The target is bacterial dihydrofolate reductase: MTIIAALTRKGVIGRDNDMPWHISEESKQFKKLTLGGTLIMGRKTFESIDSRPLPRRKHIIVSRSMPDSDGIDVCRTLDEAVDKAREYGREIFCAGGAEIYRQFLPQAKRLYMSYVKQDFSGDTYFPHFDLNEWRVVKEEDQEAFVFVEYERKNPT

The starting nanobody, numbered sequentially like the target, is: QVQLQESGGGLVQAGGSLRLSCAASGGTFSLFNMAWFRQAPGKAREFAAGIRWINDGTDYEDSVKGRFTISRDNAKNTMYLQMNSLKPEDTAVYYCAAEKRLRVTIRRPPSSYDYWGKGTQVTVSS

Backbone model:
């Protein structure tokens, strides 16, 4: 159960239902890390990738009103989405947005966090998490962002 | 080129307080991970407190937790160490340090920090 996110150093993940930056190396890393897995995301996050599922991944969209469509699963709650994701037997990634991150965070065992170096203002934030509950497993300082892998110290 | 200058050291009685300052120049101050290290007589230089470029998050050596508070003022390019409830074992030369590379983990050895001040003496008498 993994969260994957890109955020500013102040925790901004979005502005006006979109990500305010485009970083090619972060996008490539996202695709590499999630390959072969199951992605859980909200409707707004799915629309931010042009409503196009990525190849070789399962996509589960959490939405109260979105109709089913070819190539994706639609669930009405996060709990339904997690149950569906477990049926696929693949690694499960939560890809946002903020409400979906907030609900997923208590059960997450791993975080893949990309901290963008440039400041961007925004209206949507990653939920608070206590760094004392998490161990840093890996850090990669790249040109436009710092990638950090966290593991939860005491899984509950 | 980044330059760091400590001030605020001195002699104080046990139980007293001091506030150290580290003035920085030559770089984008808010993007540095910064730290205070200390070196007691005859001992290695050791991490005391650090402040992250990410949301000014802090970390402390266990022996100073609850007594020391690190902070910074990006408008003044100055980092601070408020030291309360001082003990004789806090006697050391205190160094401010900054690193070139951006990381989340700041509690690391002196060799991983790139820029250093000359140090300021803190002496705590009983």
């Amino acid at each position: 159960m993994t969260i994957i996110a890109a955020l500013t150093r102040k925790g901004v993940i979005g502005r006006d239902n979109d990500m305010p930056w485009h970083i090619s190396e972060e996008s490539k890393q996202f695709k590499k890390l999630t390959l072969g897995g199951t992605l859980i995301m909200g409707r707004k996050t799915f629309e931010s990738i042009d409503s196009r599922p990525l190849p070789r991944r399962k996509h589960i969209i959490v939405s109260r009103s979105m109709p089913d469509s070819d190539g994706i699963d639609v669930c009405r709650t996060l709990d339904e989405a997690v149950d569906k994701a477990r049926e696929y037997g693949r690694e499960i990634f939560c890809a946002g947005g903020a409400e979906i991150y907030r609900q997923f965070l208590p059960q997450a065992k791993r975080l893949y966090m990309s901290y963008v170096k440039q400041d961007f203002s925004g209206d949507t934030y990653f939920p608070h998490f206590d760094l004392n509950e998490w161990r840093v497993v890996k850090e990669e300082d790249q040109e436009a962002f710092v990638f950090v892998e966290y593991e939860r110290k005491n899984p509950t | 080129q980044v330059q760091l200058q400590e001030s605020g050291g001195g002699l104080v009685q046990a139980g007293g307080s001091l506030r150290l300052s580290c003035a920085a120049s030559g770089g984008t101050f808010s993007l540095f991970n910064m730290a205070w290290f200390r070196q007691a007589p005859g001992k290695a230089r050791e991490f005391a407190a650090g402040i992250r470029w990410i949301n000014d998050g802090t970390d402390y050596e266990d022996s100073v937790k609850g007594r020391f508070t690190i902070s910074r003022d990006n408008a003044k390019n100055t980092m601070y160490l408020q030291m309360n409830s001082l003990k004789p074992e806090d006697t050391a030369v205190y160094y401010c340090a900054a690193e070139k590379r951006l990381r989340v983990t700041i509690r690391r050895p002196p060799s991983s920090y790139d820029y250093w001040g000359k140090g300021t003496q803190v002496t705590v008498s009983s």

All structures and binding effects here are computed and would need testing by experiment.

Problem: In the binder's CDR2, I54 rests against target Y115, and N55 makes a backbone-to-backbone hydrogen bond with target R9. Is I54P+N55Y an upgrade?

Solution: No, a large predicted downgrade, with no reliable placement on the target. Proline may distort the loop or tyrosine may crowd it, but their effects cannot be separated.

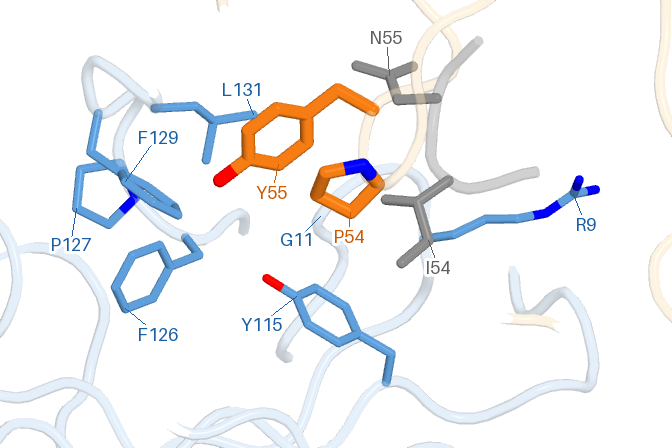
I54P+N55Y near target R9, Y115 and F129, with old side chains gray, new ones orange and target residues blue. In every panel, a dashed line is a polar contact in that particular model; only those that persist from model to model count as bonds in the text.

Problem: N55 bonds to target R9 through its backbone. What happens to binding in the N55M mutant?

Solution: It likely stays put, so the parent sequence is kept. M55 preserves the bond, which needs no particular side chain, while gains and losses elsewhere appear to cancel.

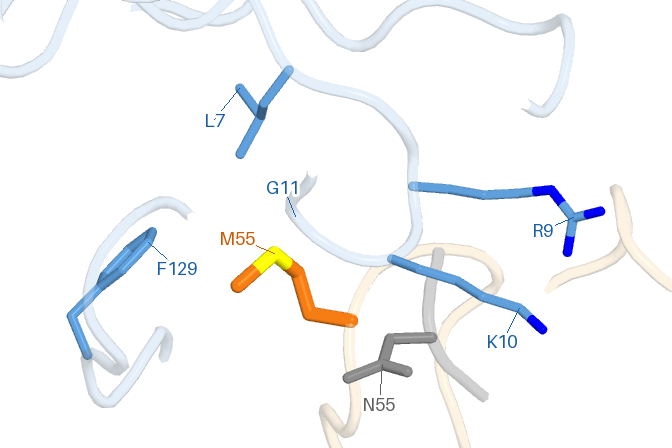
N55M near target R9, K10 and F129.

Problem: S30 in CDR1 hydrogen-bonds to target R9, partly through the backbone. Which direction does binding move with S30D?

Solution: Nowhere; the prediction stays flat. D30 keeps the backbone bond and forms a salt bridge with R9, perhaps just exchanging one polar contact for another.

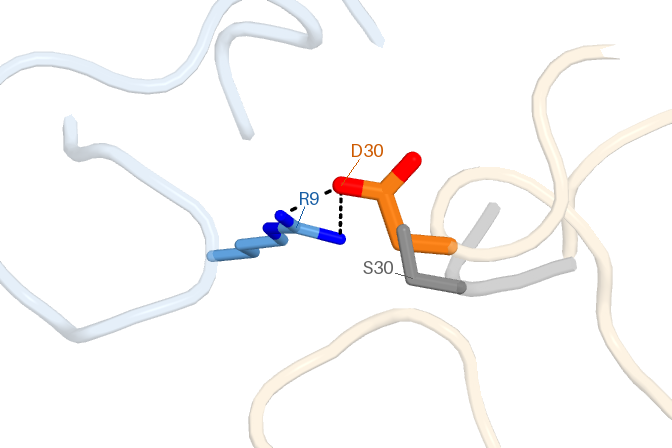
S30D beside target R9.

Problem: R52 in CDR2 grazes target L131, and N55 bonds to target R9. Is R52Q+N55A an upgrade?

Solution: No, a predicted downgrade, and the binding position becomes uncertain. Alanine could still make the backbone bond, so the cause is unclear.

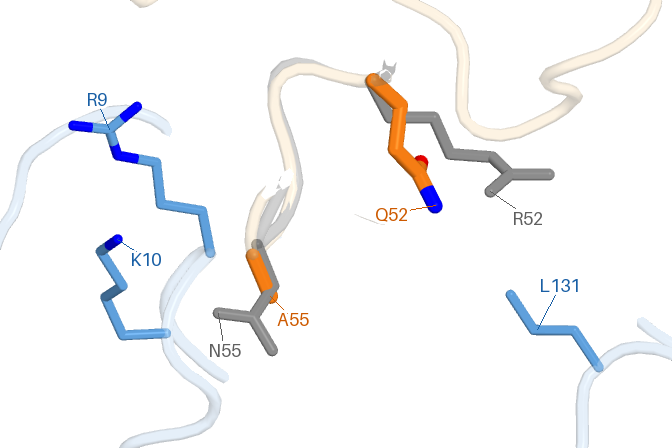
R52Q+N55A near target R9, K10 and L131.

Problem: I54 lies against target Y115. What happens to binding in the I54M mutant?

Solution: It likely goes down, and no dependable complex emerges. Both side chains are hydrophobic, so isoleucine's compact, branched shape may be what suits the ring.

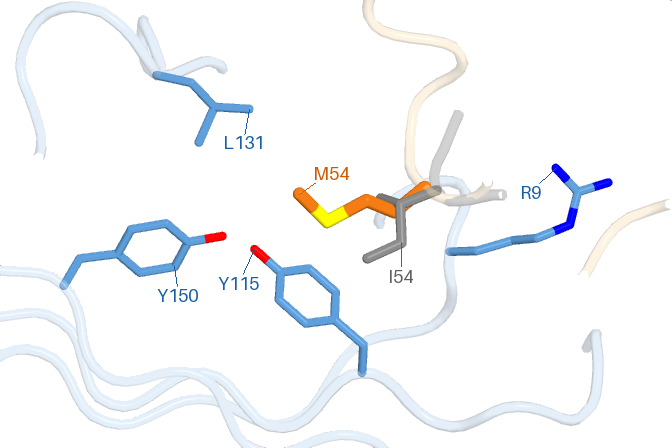
I54M near target Y115, L131 and Y150.

Problem: R103 in CDR3 leans on target E139. Which direction does binding move with R103H?

Solution: Nowhere, by prediction. H103 keeps the contact and adds a hydrogen bond to E139, possibly offset by binder L102 losing its bond to target D141.

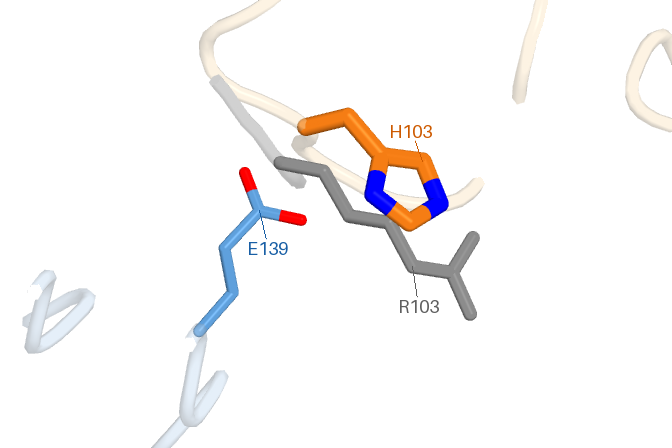
R103H beside target E139.

Problem: In CDR3, L102 contacts target K117 and bonds to D141 by backbone. V104 contacts target V148 and bonds likewise to E139. Is L102M+V104D an upgrade?

Solution: No, a steep predicted downgrade, without a trustworthy placement. A negative charge between hydrophobic V148 and acidic E139 is a plausible cause, though L102M may contribute.

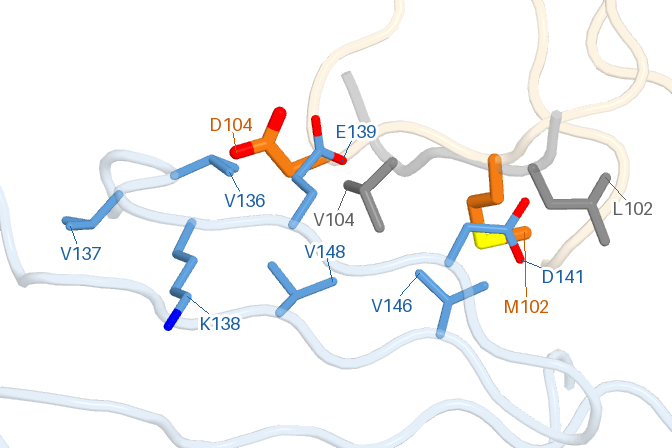
L102M+V104D laid onto the parent's pose, near target E139, D141 and V148.

Problem: T105 in CDR3 makes a backbone hydrogen bond to target E139. What happens to binding in the T105K mutant?

Solution: It likely stays put. K105 only brushes E139, and binder S30 loses its bonds to target R9. The contacts do not explain why this costs so little.

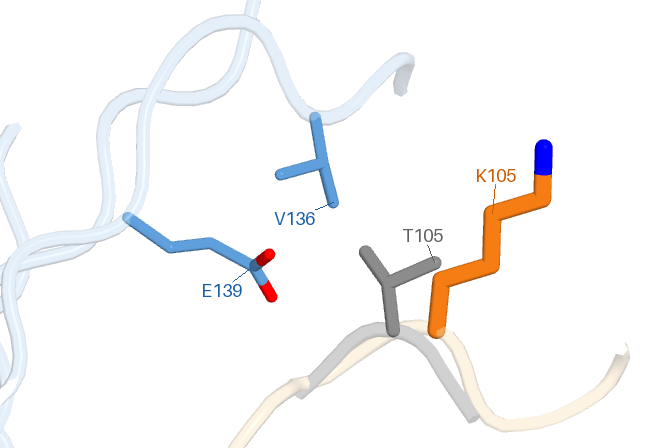
T105K near target V136 and E139.

Problem: R101 in CDR3 has marginal contact with target D141. Which direction does binding move with R101L?

Solution: Downward in the prediction, with the placement left in doubt. Arginine may supply longer-range attraction to this acidic region or support the loop.

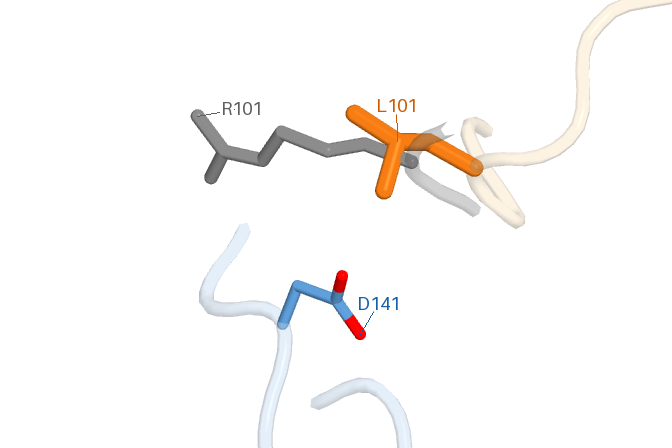
R101L near target D141.

Problem: R52 skims target L131, and R103 lies against target E139. Is R52W+R103K an upgrade?

Solution: No, a large predicted downgrade, with no settled binding position. Lysine preserves the charge, which casts suspicion on the bulky tryptophan, but neither mutation is tested alone.

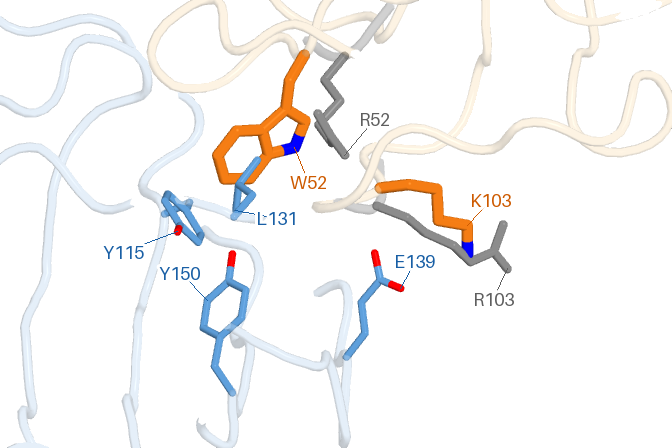
R52W+R103K near target L131 and E139.

Problem: L31 in CDR1 only just reaches target R9 and K117. What happens to binding in the L31D mutant?

Solution: It likely goes up, and this becomes the parent sequence. D31 forms a salt bridge with R9. Engaging this basic patch seems to outweigh hydrogen bonds lost at binder S30 and L102.

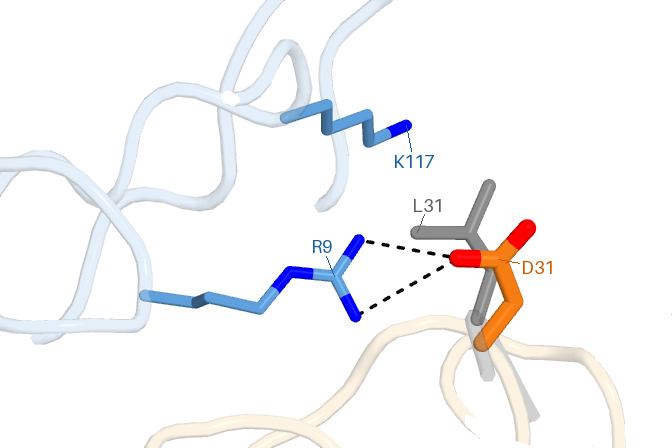
L31D near target R9 and K117.

Problem: In the current parent, T105 hydrogen-bonds to target E139, partly through its backbone. Which direction does binding move with T105G?

Solution: Sharply downward, by prediction, and the complex is poorly defined. Lysine was tolerated without such bonds, so glycine's flexibility in CDR3 is a likelier explanation.

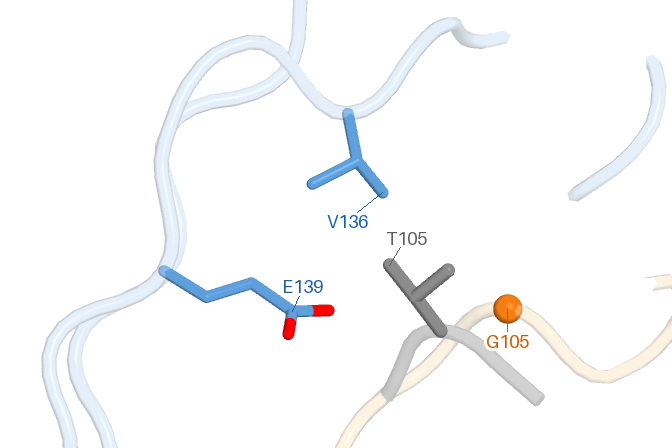
T105G near target V136 and E139.

Problem: N55 bonds to target R9, while V104 touches target Y115 and V148 and bonds to E139 by backbone. Is N55G+V104T an upgrade?

Solution: No, a major predicted downgrade, lacking a credible placement. Glycine may loosen CDR2, and threonine puts a hydroxyl into a hydrophobic contact; either could be responsible.

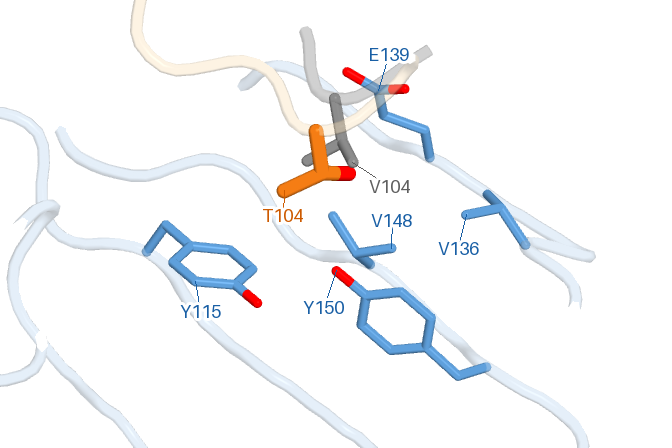
V104T near target Y115, E139 and V148.

Problem: D31 forms a salt bridge with target R9, and N55 bonds to that residue's backbone. What happens to binding in the D31W+N55M mutant?

Solution: It likely goes up a great deal, and both mutations enter the parent sequence. W31 spreads across target R9, K117, Q118 and D119. M55 keeps the backbone bond and adds contact with target K10 and F129, while binder T58 gains a backbone bond to target N132.

A broad ring lying on long side chains may be worth more than the salt bridge. N55M alone was neutral earlier, which points toward W31, but the two may cooperate.

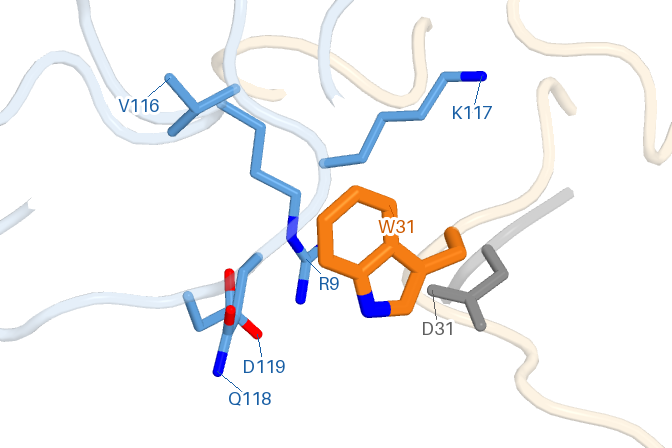
D31W near target R9, K117, Q118 and D119.

Problem: R52 now rests on target L131. Which direction does binding move with R52L?

Solution: Upward in the prediction, so L52 is carried forward. It hardly meets L131, but binder R103 gains a salt bridge with target E139 and binder T105 reaches target V136, although V104 loses its backbone bond. The benefit may be indirect, with a smaller residue letting the loops resettle.

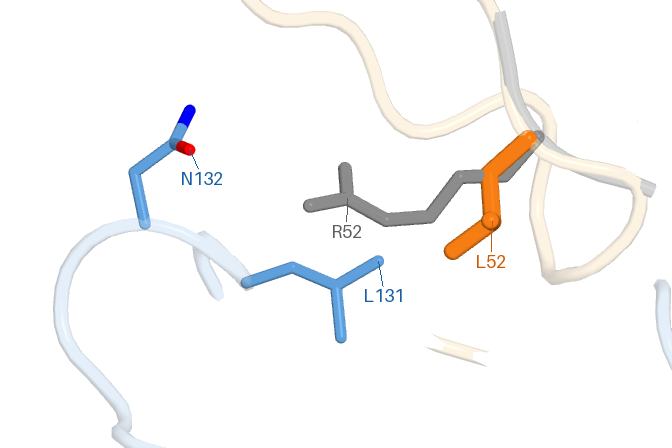
R52L near target L131 and N132.

Problem: I54 contacts target Y115, and L102 lies on target K117 and V146. Is I54L+L102G an upgrade?

Solution: No, a large predicted downgrade, with no convincing placement. Glycine removes a hydrophobic side chain, and position 54 has already seemed sensitive to shape, so both may matter.

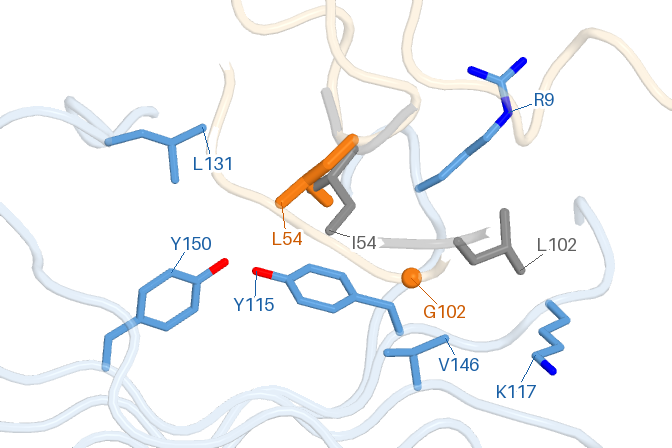
I54L+L102G near target Y115, K117 and V146.

Problem: In CDR2, L52 and D59 lightly touch target L131 and N132, respectively. What happens to binding in the L52M+D59I mutant?

Solution: It likely goes down. M52 meets L131 more fully and I59 stays peripheral, but binder R103 loses its salt bridge and binder M55 shifts from target F129 to G11. These changes may explain the drop, which cannot be assigned to either mutation.

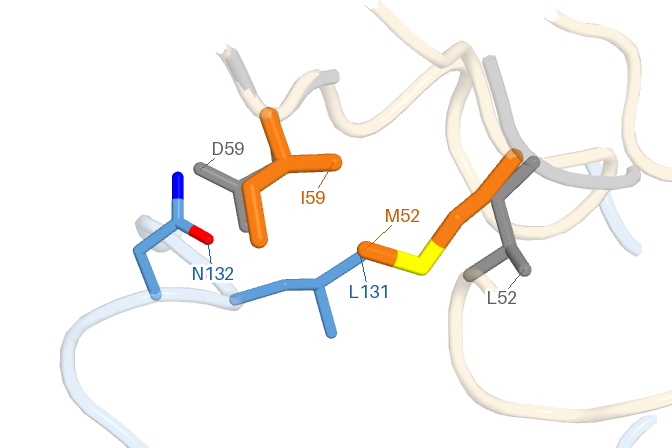
L52M+D59I near target L131 and N132.

Problem: R103 forms a salt bridge with target E139. Which direction does binding move with R103N?

Solution: Far downward, by prediction. The short, neutral N103 scarcely reaches E139, and binder S30 and W31 lose contacts with target R9. Histidine was tolerated before the bridge existed, so keeping hold of E139 may matter more than charge alone.

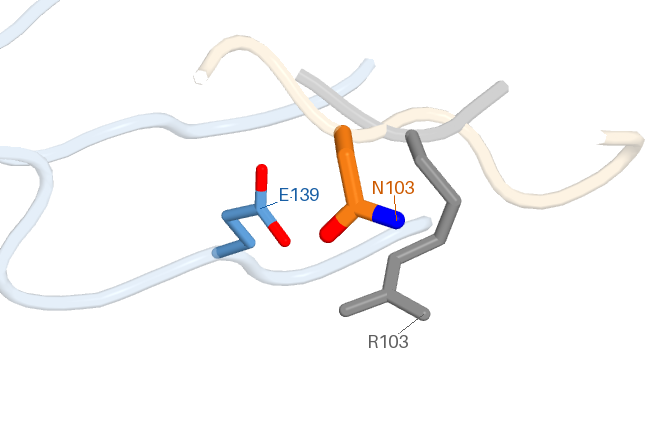
R103N beside target E139.

The best design carries L31W+R52L+N55M relative to the start and is predicted to bind far better, with a confidently modelled interface: QVQLQESGGGLVQAGGSLRLSCAASGGTFSWFNMAWFRQAPGKAREFAAGILWIMDGTDYEDSVKGRFTISRDNAKNTMYLQMNSLKPEDTAVYYCAAEKRLRVTIRRPPSSYDYWGKGTQVTVSS

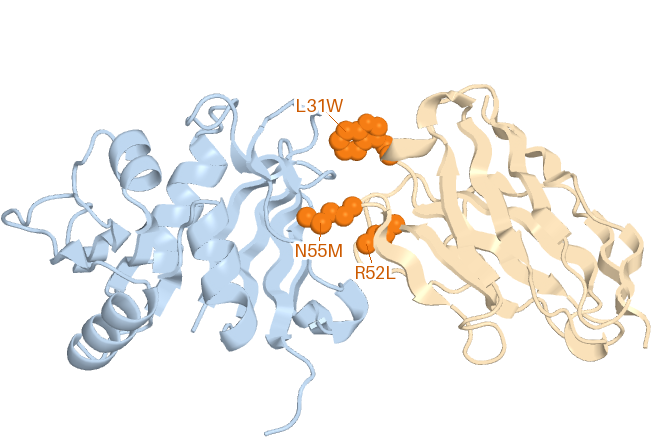
The final complex, with the target pale blue, the binder pale orange and side chains that differ from the start as orange spheres.

Around target R9, the predictions favor hydrogen bonds from binder S30 and the backbone of position 55. Their best combination has a broad aromatic at 31, covering target R9, K117 and Q118, with methionine at 55 against target F129. Binder W53 and I54 cover target Y115, and leucine at 52 does better than arginine.

In CDR3, they favor hydrophobic L102 and V104 against target V146, V148 and V136, arginine at 103 to pair with target E139, and retention of R101. They argue against methionine at 54, asparagine at 103 and glycine at 105. Less certainly, because the evidence comes from paired mutations, they also disfavor polar residues at 104, tryptophan at 52, proline or leucine at 54, and glycine at 55 or 102.